Scientist: The target is D-alanine--poly(phosphoribitol) ligase subunit 2 from an Acidobacteriota bacterium: MDFSTDWVREIQTLFAEKLFVEVESPDTDLFQQGILDSMSLVELLLQLEQTYGFTVSIMDLDTEDIRTIRKIAELVSARVPAPALVKVR

The starting nanobody, numbered sequentially along its chain, is: QVQLVESGGALVQPGGSLRLSCAASGFTVSGRYVRWYRQAPGKEREWVAGMQALSGATSYEDSVKGRFTISRDDARNTVYLQMNSLKPEDTAVYYCNVYDGEDYWGQGTQVTVSS

The two are predicted to dock like this:
């Protein structure tokens, strides 16, 4: 299983559990289907930050990068930071 | 207070097995993004294995795939790395990482695979 496929399943689970929407196909157009709008997008970004530490400036966000679950998975997997080396905790 | 403590590292012969533990206190590992990393002498830290926060899907670096298994015991609040068919190339300090609003790391546990 490659890394991006693993993230597709994870983002589908996030939609189901945190946004309460079952999105069966990772290629469903989330805007056309009314799953994402200005309010639910804010909630999606909050959930991505809380769950994975993913952050993005909304000013830099291209709607094509979040149009489908597959696109969101690609965006998150590319930007979730690799943690720095050893920290004493 | 939040703490992660790795244990189980040892000196083993090639072909041997070890189970590493990562015990968490001050927060729960359930529902959290969990990863194991390792760092060999003179090398950069490298990702070894991960378990997704929500789906529980596991993934592995190619060189350990089929030999290592990450798991999580929510009742014991502990993450494990089962390491089988160990090779000298697996010699490293192993670190667990758990994300919960920030990245938490343990101190690491030394694994040495040598005849």
């Amino acid at each position: 299983m490659d890394f991006s496929t693993d993230w597709v399943r994870e983002i589908q689970t996030l939609f189901a559990e945190k946004l309460f929407v079952e999105v069966e196909s990772p290629d469903t157009d989330l805007f056309q289907q009314g799953i994402l709008d200005s309010m639910s997008l804010v909630e999606l970004l909050l959930q991505l930050e809380q769950t994975y530490g993913f952050t993005v400036s909304i000013m830099d966000l291209d709607t094509e990068d979040i149009r489908t679950i597959r696109k969101i998975a690609e965006l998150v997997s590319a930007r979730v930071p690799a943690p720095a080396l050893v920290k004493v905790r | 207070q939040v703490q992660l403590v790795e244990s189980g590292g040892a000196l083993v012969q090639p072909g041997g097995s070890l189970r590493l533990s990562c015990a968490a206190s001050g927060f729960t590992v359930s529902g959290r993004y969990v990863r194991w990393y390792r760092q060999a002498p003179g090398k950069e830290r490298e990702w070894v294995a991960g378990m997704q926060a929500l789906s529980g899907a596991t993934s592995y670096e190619d060189s350990v795939k089929g030999r290592f298994t990450i798991s999580r015991d929510d009742a014991r609040n502990t993450v494990y790395l089962q390491m089988n068919s160990l090779k000298p190339e697996d010699t490293a300090v192993y670190y667990c990482n758990v994300y919960d609003g920030e990245d938490y790391w343990g101190q690491g546990t030394q694994v040495t695979v040598s005849s």

Every structure and binding outcome here is computed rather than measured.

The first candidate swaps the binder's glutamine 52 to phenylalanine and leucine 54 to isoleucine, both in CDR2. What happens?

Colleague: Predicted affinity increases, and this becomes the working design. Phe52 keeps glutamine's contacts with target Trp7 and Glu10 and adds Asp6. Ile54 keeps the backbone hydrogen bond to target Glu10 and the packing against Glu10, Thr13 and Leu14, and also reaches Thr51. An aromatic ring plausibly suits the surface around Trp7, but neither swap is isolated. The pose also shifts: binder Ala53 gains a backbone hydrogen bond to target Tyr52, while binder Tyr99 loses its bond to target Glu49.

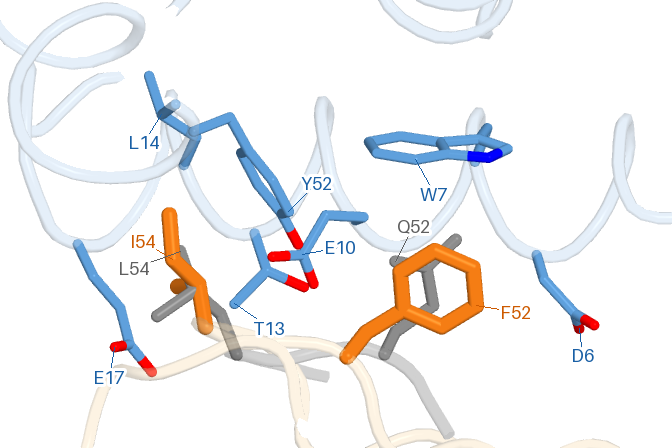
Leucine 54 to isoleucine and glutamine 52 to phenylalanine near target Trp7, Glu10 and Thr13, with old side chains gray, new ones orange and target residues blue. These views use one predicted model apiece and draw its polar contacts as dashes; the text counts only contacts that most of the models share.

Scientist: What about isoleucine 54 to serine, with aspartate 100 to glutamine in CDR3?

Colleague: That is a large predicted loss, with no reliable placement of the binder. Ile54 lies against target Glu10, Thr13, Leu14 and Thr51, and a small, polar serine probably cannot cover that helical surface. Binder Asp100 bonds backbone to backbone with target Gly53, so replacing it may matter too.

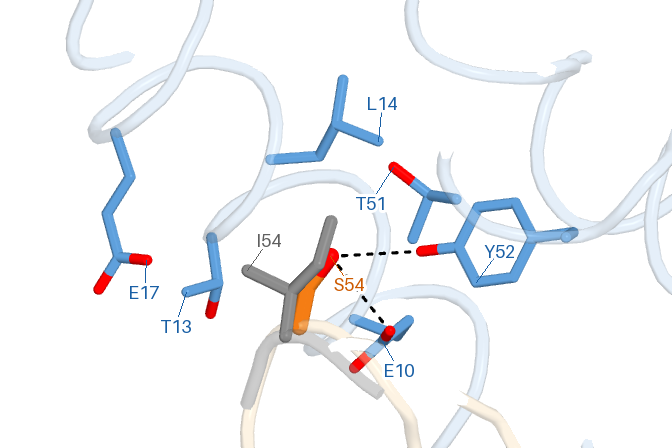
Isoleucine 54 to serine, beside target Glu10, Thr13, Leu14 and Thr51.

Scientist: And tyrosine 33 to isoleucine in CDR1, with glycine 56 to serine in CDR2?

Colleague: Computed binding goes up, and both swaps enter the working design. Tyr33 touches target Tyr52 and Val80, whereas Ile33 sits against Trp7 and Tyr52. A compact hydrophobic side chain may fit those rings better. Position 56 only grazes target Glu10 either way, though its share cannot be separated. The gain comes even though binder Ala53 loses its bond to target Tyr52.

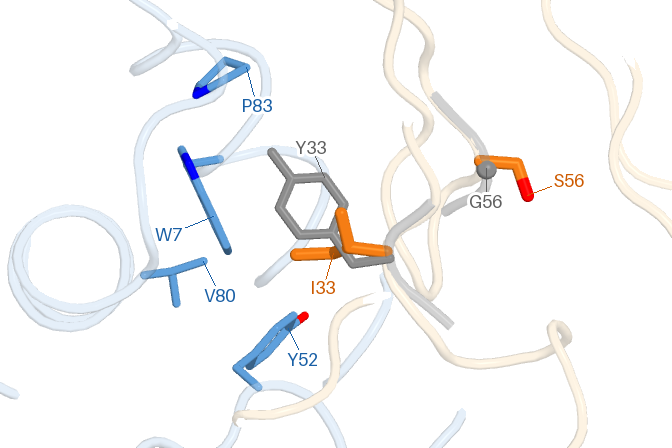
Tyrosine 33 to isoleucine and glycine 56 to serine, with target Trp7, Tyr52 and Val80.

Scientist: How does serine 55 to leucine in CDR2 fare, alongside glycine 101 to glutamine in CDR3?

Colleague: Predicted affinity is far lower. Ser55 hydrogen-bonds to target Glu10 through both backbone and side chain, and leucine has no hydroxyl to offer. Gly101 brushes target Tyr52 and Gly53, where glutamine might be crowded. Both explanations are inferences, since the candidate has no dependable pose.

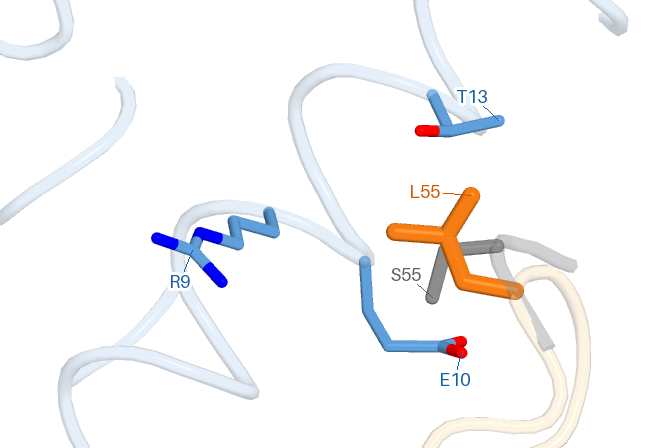
Serine 55 to leucine, next to target Arg9, Glu10 and Thr13.

Scientist: Suppose CDR2 takes alanine 53 to arginine and serine 55 to lysine.

Colleague: Computed binding goes down sharply, and the binder's position becomes uncertain. Ala53 and Ser55 both hydrogen-bond to target Glu10 in the working design. Positive charges might seem natural partners for a glutamate, but these long side chains may keep the loop's backbone from approaching it.

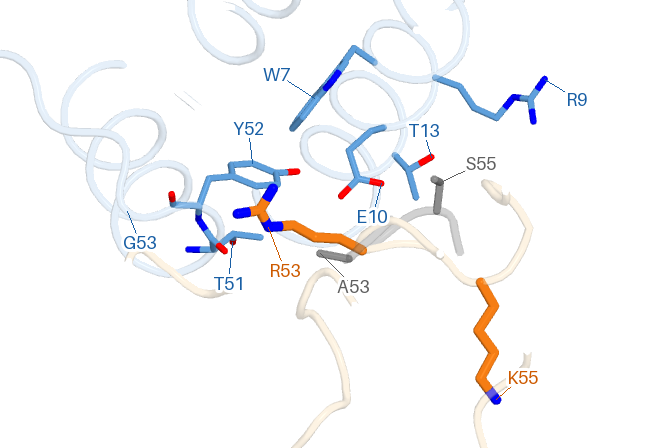
Alanine 53 to arginine and serine 55 to lysine, overlaid on the earlier pose near target Trp7, Glu10 and Thr13.

Scientist: What comes of arginine 35 to phenylalanine in CDR1, plus phenylalanine 52 to valine?

Colleague: A large predicted loss, without a trustworthy pose. Arg35 hydrogen-bonds to the backbone of target Pro81, which a phenylalanine side chain cannot do. Valine also offers less surface than Phe52 to target Asp6, Trp7 and Glu10. Either swap could be responsible.

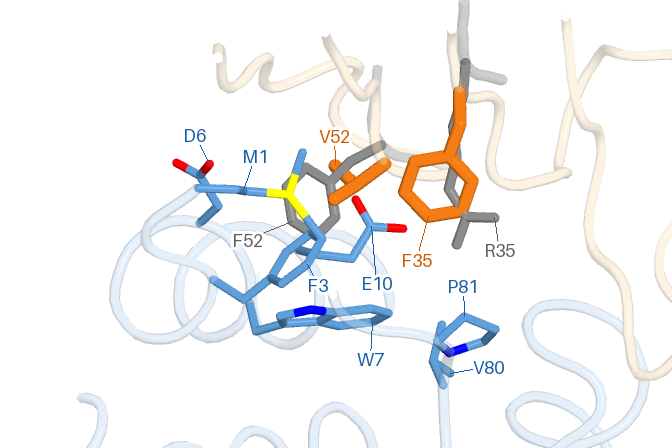
Phenylalanine 52 to valine and arginine 35 to phenylalanine, with target Asp6, Trp7, Glu10 and Pro81.

Scientist: In CDR3, what about tyrosine 99 to methionine and aspartate 100 to serine?

Colleague: Predicted affinity decreases steeply. Tyr99 rests on target Val80 and Pro81, while methionine keeps only Pro81. Ser100 makes no lasting contact, so the backbone bond to target Gly53 disappears, and binder Trp47 also loses target Met1. Serine has the same backbone atoms as aspartate, which suggests that these side chains help position the loop.

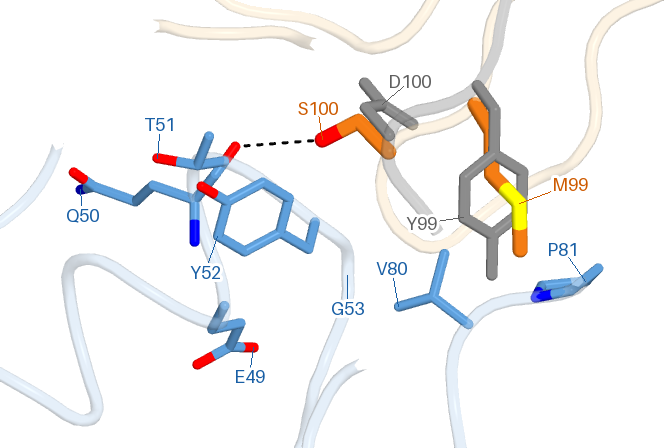
Tyrosine 99 to methionine and aspartate 100 to serine, near target Gly53, Val80 and Pro81.

Scientist: Take alanine 53 to serine together with isoleucine 54 to serine.

Colleague: Predicted affinity is much lower, and no clear binding arrangement emerges. In the working design, Ile54 now touches target Glu10, Thr13, Glu17 and Thr51. Both candidates with Ser54 fare badly, which points toward lost packing, although each carries another swap.

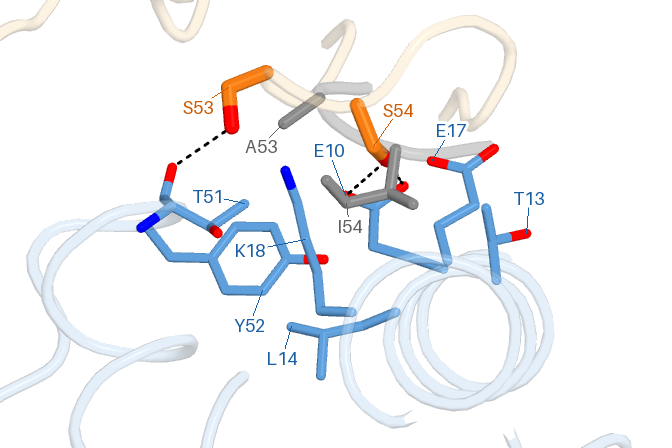
Isoleucine 54 and alanine 53 each swapped to serine, beside target Glu10, Thr13, Glu17 and Thr51.

Scientist: How about phenylalanine 52 to asparagine, with aspartate 103 to tyrosine in CDR3?

Colleague: The predicted loss is large, and the pose is unresolved. Asp103 has no stable target contact to lose, so suspicion falls on trading the ring against target Trp7 for a small polar amide. An effect of the new tyrosine remains possible.

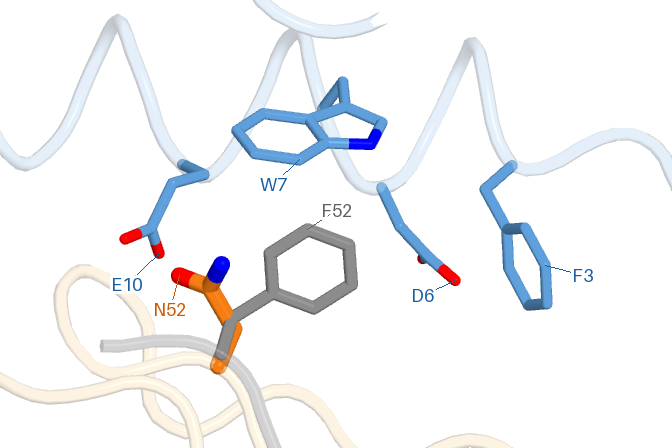
Phenylalanine 52 to asparagine, placed on the earlier pose by target Asp6, Trp7 and Glu10.

Scientist: And isoleucine 54 to asparagine with aspartate 100 to histidine?

Colleague: Computed binding goes far down, leaving no reliable contacts to inspect. Asparagine is near isoleucine in size but polar, so the patch around target Thr13 and Thr51 may need a nonpolar partner. Histidine could also disturb the backbone pairing with target Gly53.

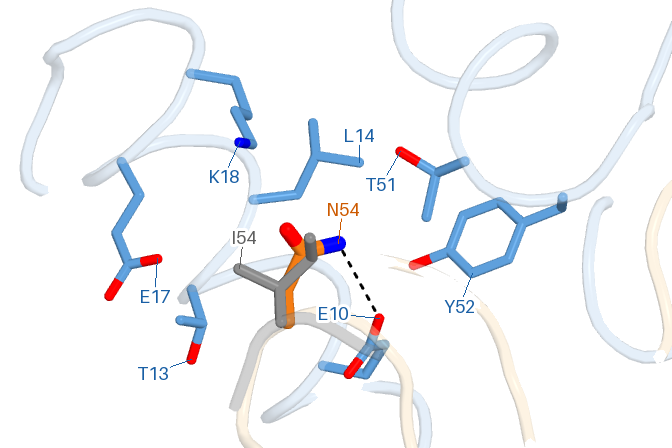
Isoleucine 54 to asparagine, among target Glu10, Thr13, Glu17 and Thr51.

Scientist: What do phenylalanine 52 to leucine and serine 59 to arginine do in CDR2?

Colleague: Predicted affinity decreases. Leu52 still meets target Asp6, Trp7 and Glu10, and Arg59 touches target Phe3 as serine does. Binder Ser55 and Ala57 even gain packing, so the contacts don't explain the loss.

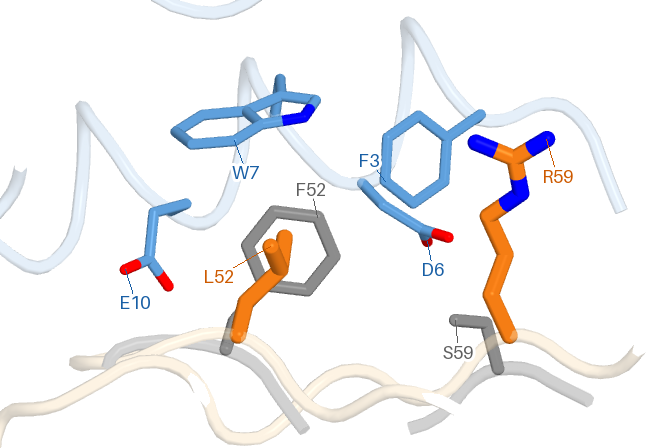
Phenylalanine 52 to leucine and serine 59 to arginine, with target Phe3, Asp6, Trp7 and Glu10.

Scientist: Consider isoleucine 33 to phenylalanine and phenylalanine 52 to aspartate.

Colleague: That brings a large predicted loss, with no convincing pose. Aspartate would put a negative charge near target Asp6 and Glu10, likely repelling them while giving up the ring's packing. Phe33 may also be too bulky for isoleucine's place against target Trp7 and Tyr52.

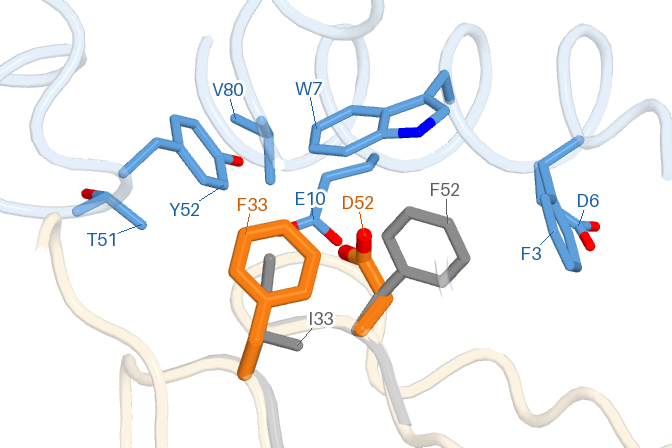
Phenylalanine 52 to aspartate and isoleucine 33 to phenylalanine, superimposed on the earlier pose near target Asp6, Trp7, Glu10 and Tyr52.

Scientist: What if the swaps are isoleucine 33 to methionine and alanine 53 to tyrosine?

Colleague: Predicted affinity is lower, and the binder shifts. Tyr53 lacks alanine's backbone bond to target Glu10, instead lying against Trp7, Tyr52 and Val80 and bonding to the backbone of Pro81. Met33 moves to target Pro81, Ala82 and Pro83. The tyrosine seems to take over Ile33's place, while binder Ile54 and Ser55 lose packing against target Glu10 and Thr13, respectively. The new contacts apparently don't repay those displaced.

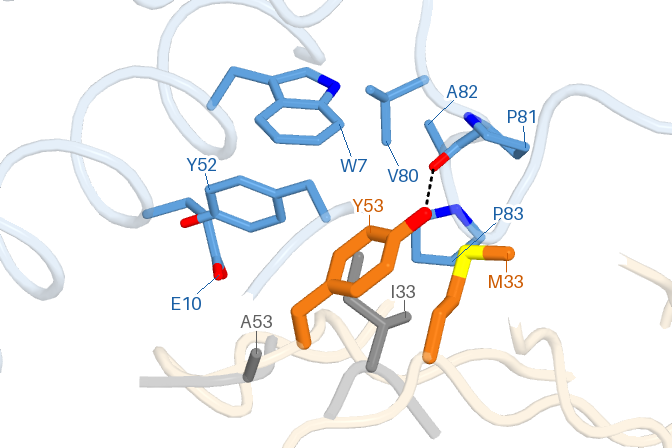
Alanine 53 to tyrosine and isoleucine 33 to methionine, with target Trp7, Tyr52, Pro81 and Pro83.

Scientist: And alanine 53 to histidine, paired with glycine 101 to tyrosine?

Colleague: Computed binding goes down a long way, and the binder cannot be placed with confidence. Rings replace tiny residues at two spots, one by target Glu10 and the other by target Tyr52 and Gly53. Crowding at either is a reasonable guess.

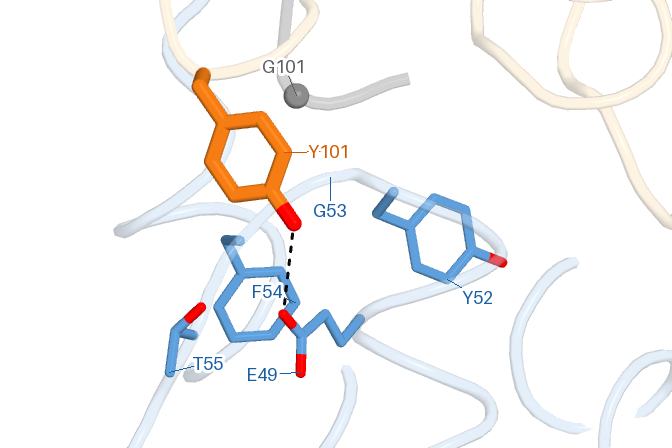
Glycine 101 to tyrosine, near target Glu49, Tyr52 and Gly53.

Scientist: Where do isoleucine 54 to histidine and tyrosine 99 to glutamate lead?

Colleague: To much lower predicted affinity and an uncertain pose. Histidine's flat, polar ring may fit poorly where isoleucine meets target Thr13 and Thr51. Charged glutamate is also an unlikely substitute for tyrosine against the target's nonpolar Val80 and Pro81.

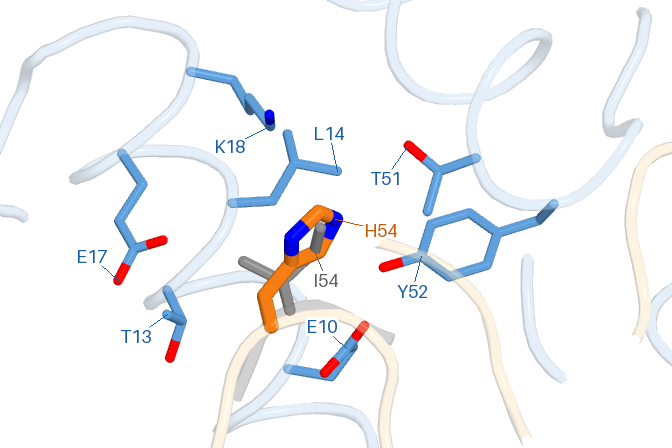
Isoleucine 54 to histidine, laid over the earlier pose beside target Glu10, Thr13, Glu17 and Thr51.

Scientist: What about serine 56 to glycine and alanine 57 to serine in CDR2?

Colleague: That gives a predicted gain, and the working design takes both, restoring the original Gly56. Position 56 still only skims target Glu10, while Ser57 adds a faint touch of target Asp6 to that of Arg9. Such light contacts don't explain the gain. Glycine's flexibility or serine's polarity might help, but their effects aren't separated.

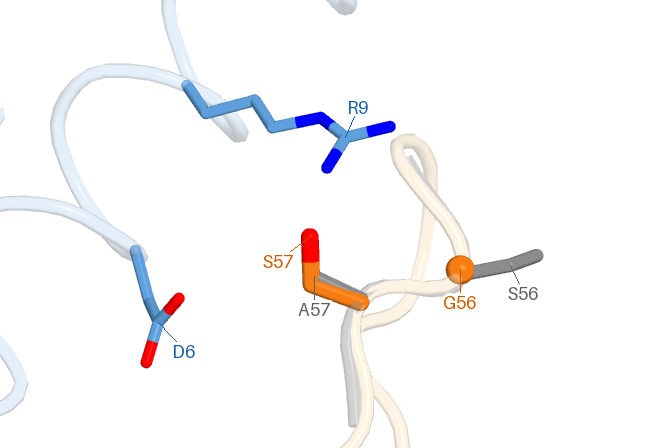
Alanine 57 to serine and serine 56 to glycine, with target Asp6 and Arg9.

Scientist: How do isoleucine 54 to tryptophan and tyrosine 99 to tryptophan fare?

Colleague: Predicted affinity decreases greatly. Trp54 keeps isoleucine's contacts, adds target Leu14 and Lys18, and hydrogen-bonds to Thr51. Trp99 stays on target Val80 and Pro81 and adds a bond to the backbone of Tyr52. Elsewhere, however, binder Trp47 loses target Phe3, binder Asp100 loses its bond to target Gly53, and binder Trp105 loses target Val86. The bulky rings may win local contacts at the expense of the wider fit.

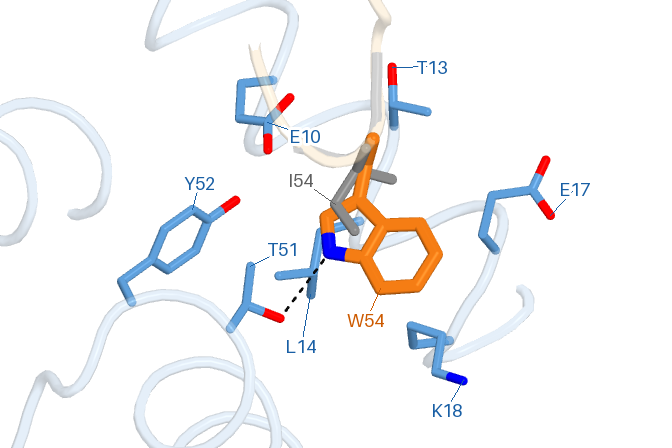
Isoleucine 54 to tryptophan, among target Glu10, Leu14, Lys18 and Thr51.

Scientist: Which design is best overall?

Colleague: The working design carrying tyrosine 33 to isoleucine, glutamine 52 to phenylalanine, leucine 54 to isoleucine and alanine 57 to serine. Its predicted affinity is far higher than the starting nanobody's, and its interface is modelled with confidence. Its sequence is: QVQLVESGGALVQPGGSLRLSCAASGFTVSGRIVRWYRQAPGKEREWVAGMFAISGSTSYEDSVKGRFTISRDDARNTVYLQMNSLKPEDTAVYYCNVYDGEDYWGQGTQVTVSS

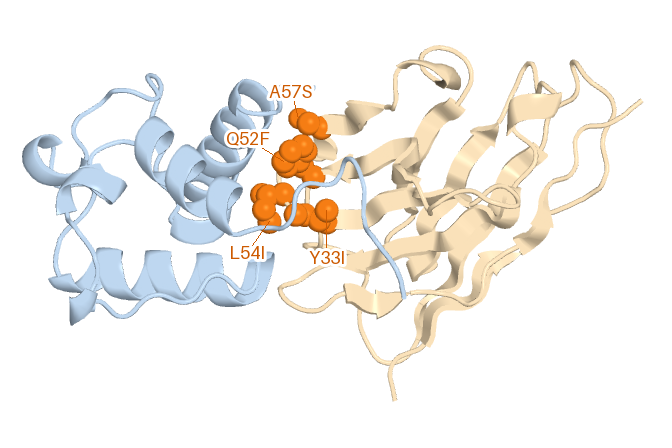
The whole final complex, with the target pale blue, the binder pale orange and side chains that differ from the start as orange spheres.

Scientist: So what does this target want from a binder?

Colleague: The predictions favor a CDR2 that fits closely around target Glu10, with backbone hydrogen bonds from binder Ala53, Ile54 and Ser55. That suggests a small residue at 53, a medium, branched hydrophobic one at 54 and a small hydrogen-bond donor at 55, followed by Gly56 and Ser57. Beside them, aromatic Phe52 and compact Ile33 cover target Trp7.

On the target's loops, the favored design puts the ring of binder Tyr99 against Val80 and Pro81, bonds binder Arg35 to the backbone of Pro81, and pairs the backbone of binder Asp100 with Gly53. Binder Gly101 pairs likewise with neighboring target Tyr52. The framework contributes too, with Trp47 on target Met1, Phe3 and Pro83, and Tyr37 and Trp105 on target Val86.

Because the swaps come in pairs, each positional preference is an inference. Still, the predictions argue against smaller or acidic residues at binder position 52, bulk at 53, 55 or 101, polar or oversized residues at 54, and swaps that add local contacts while loosening the rest of the interface.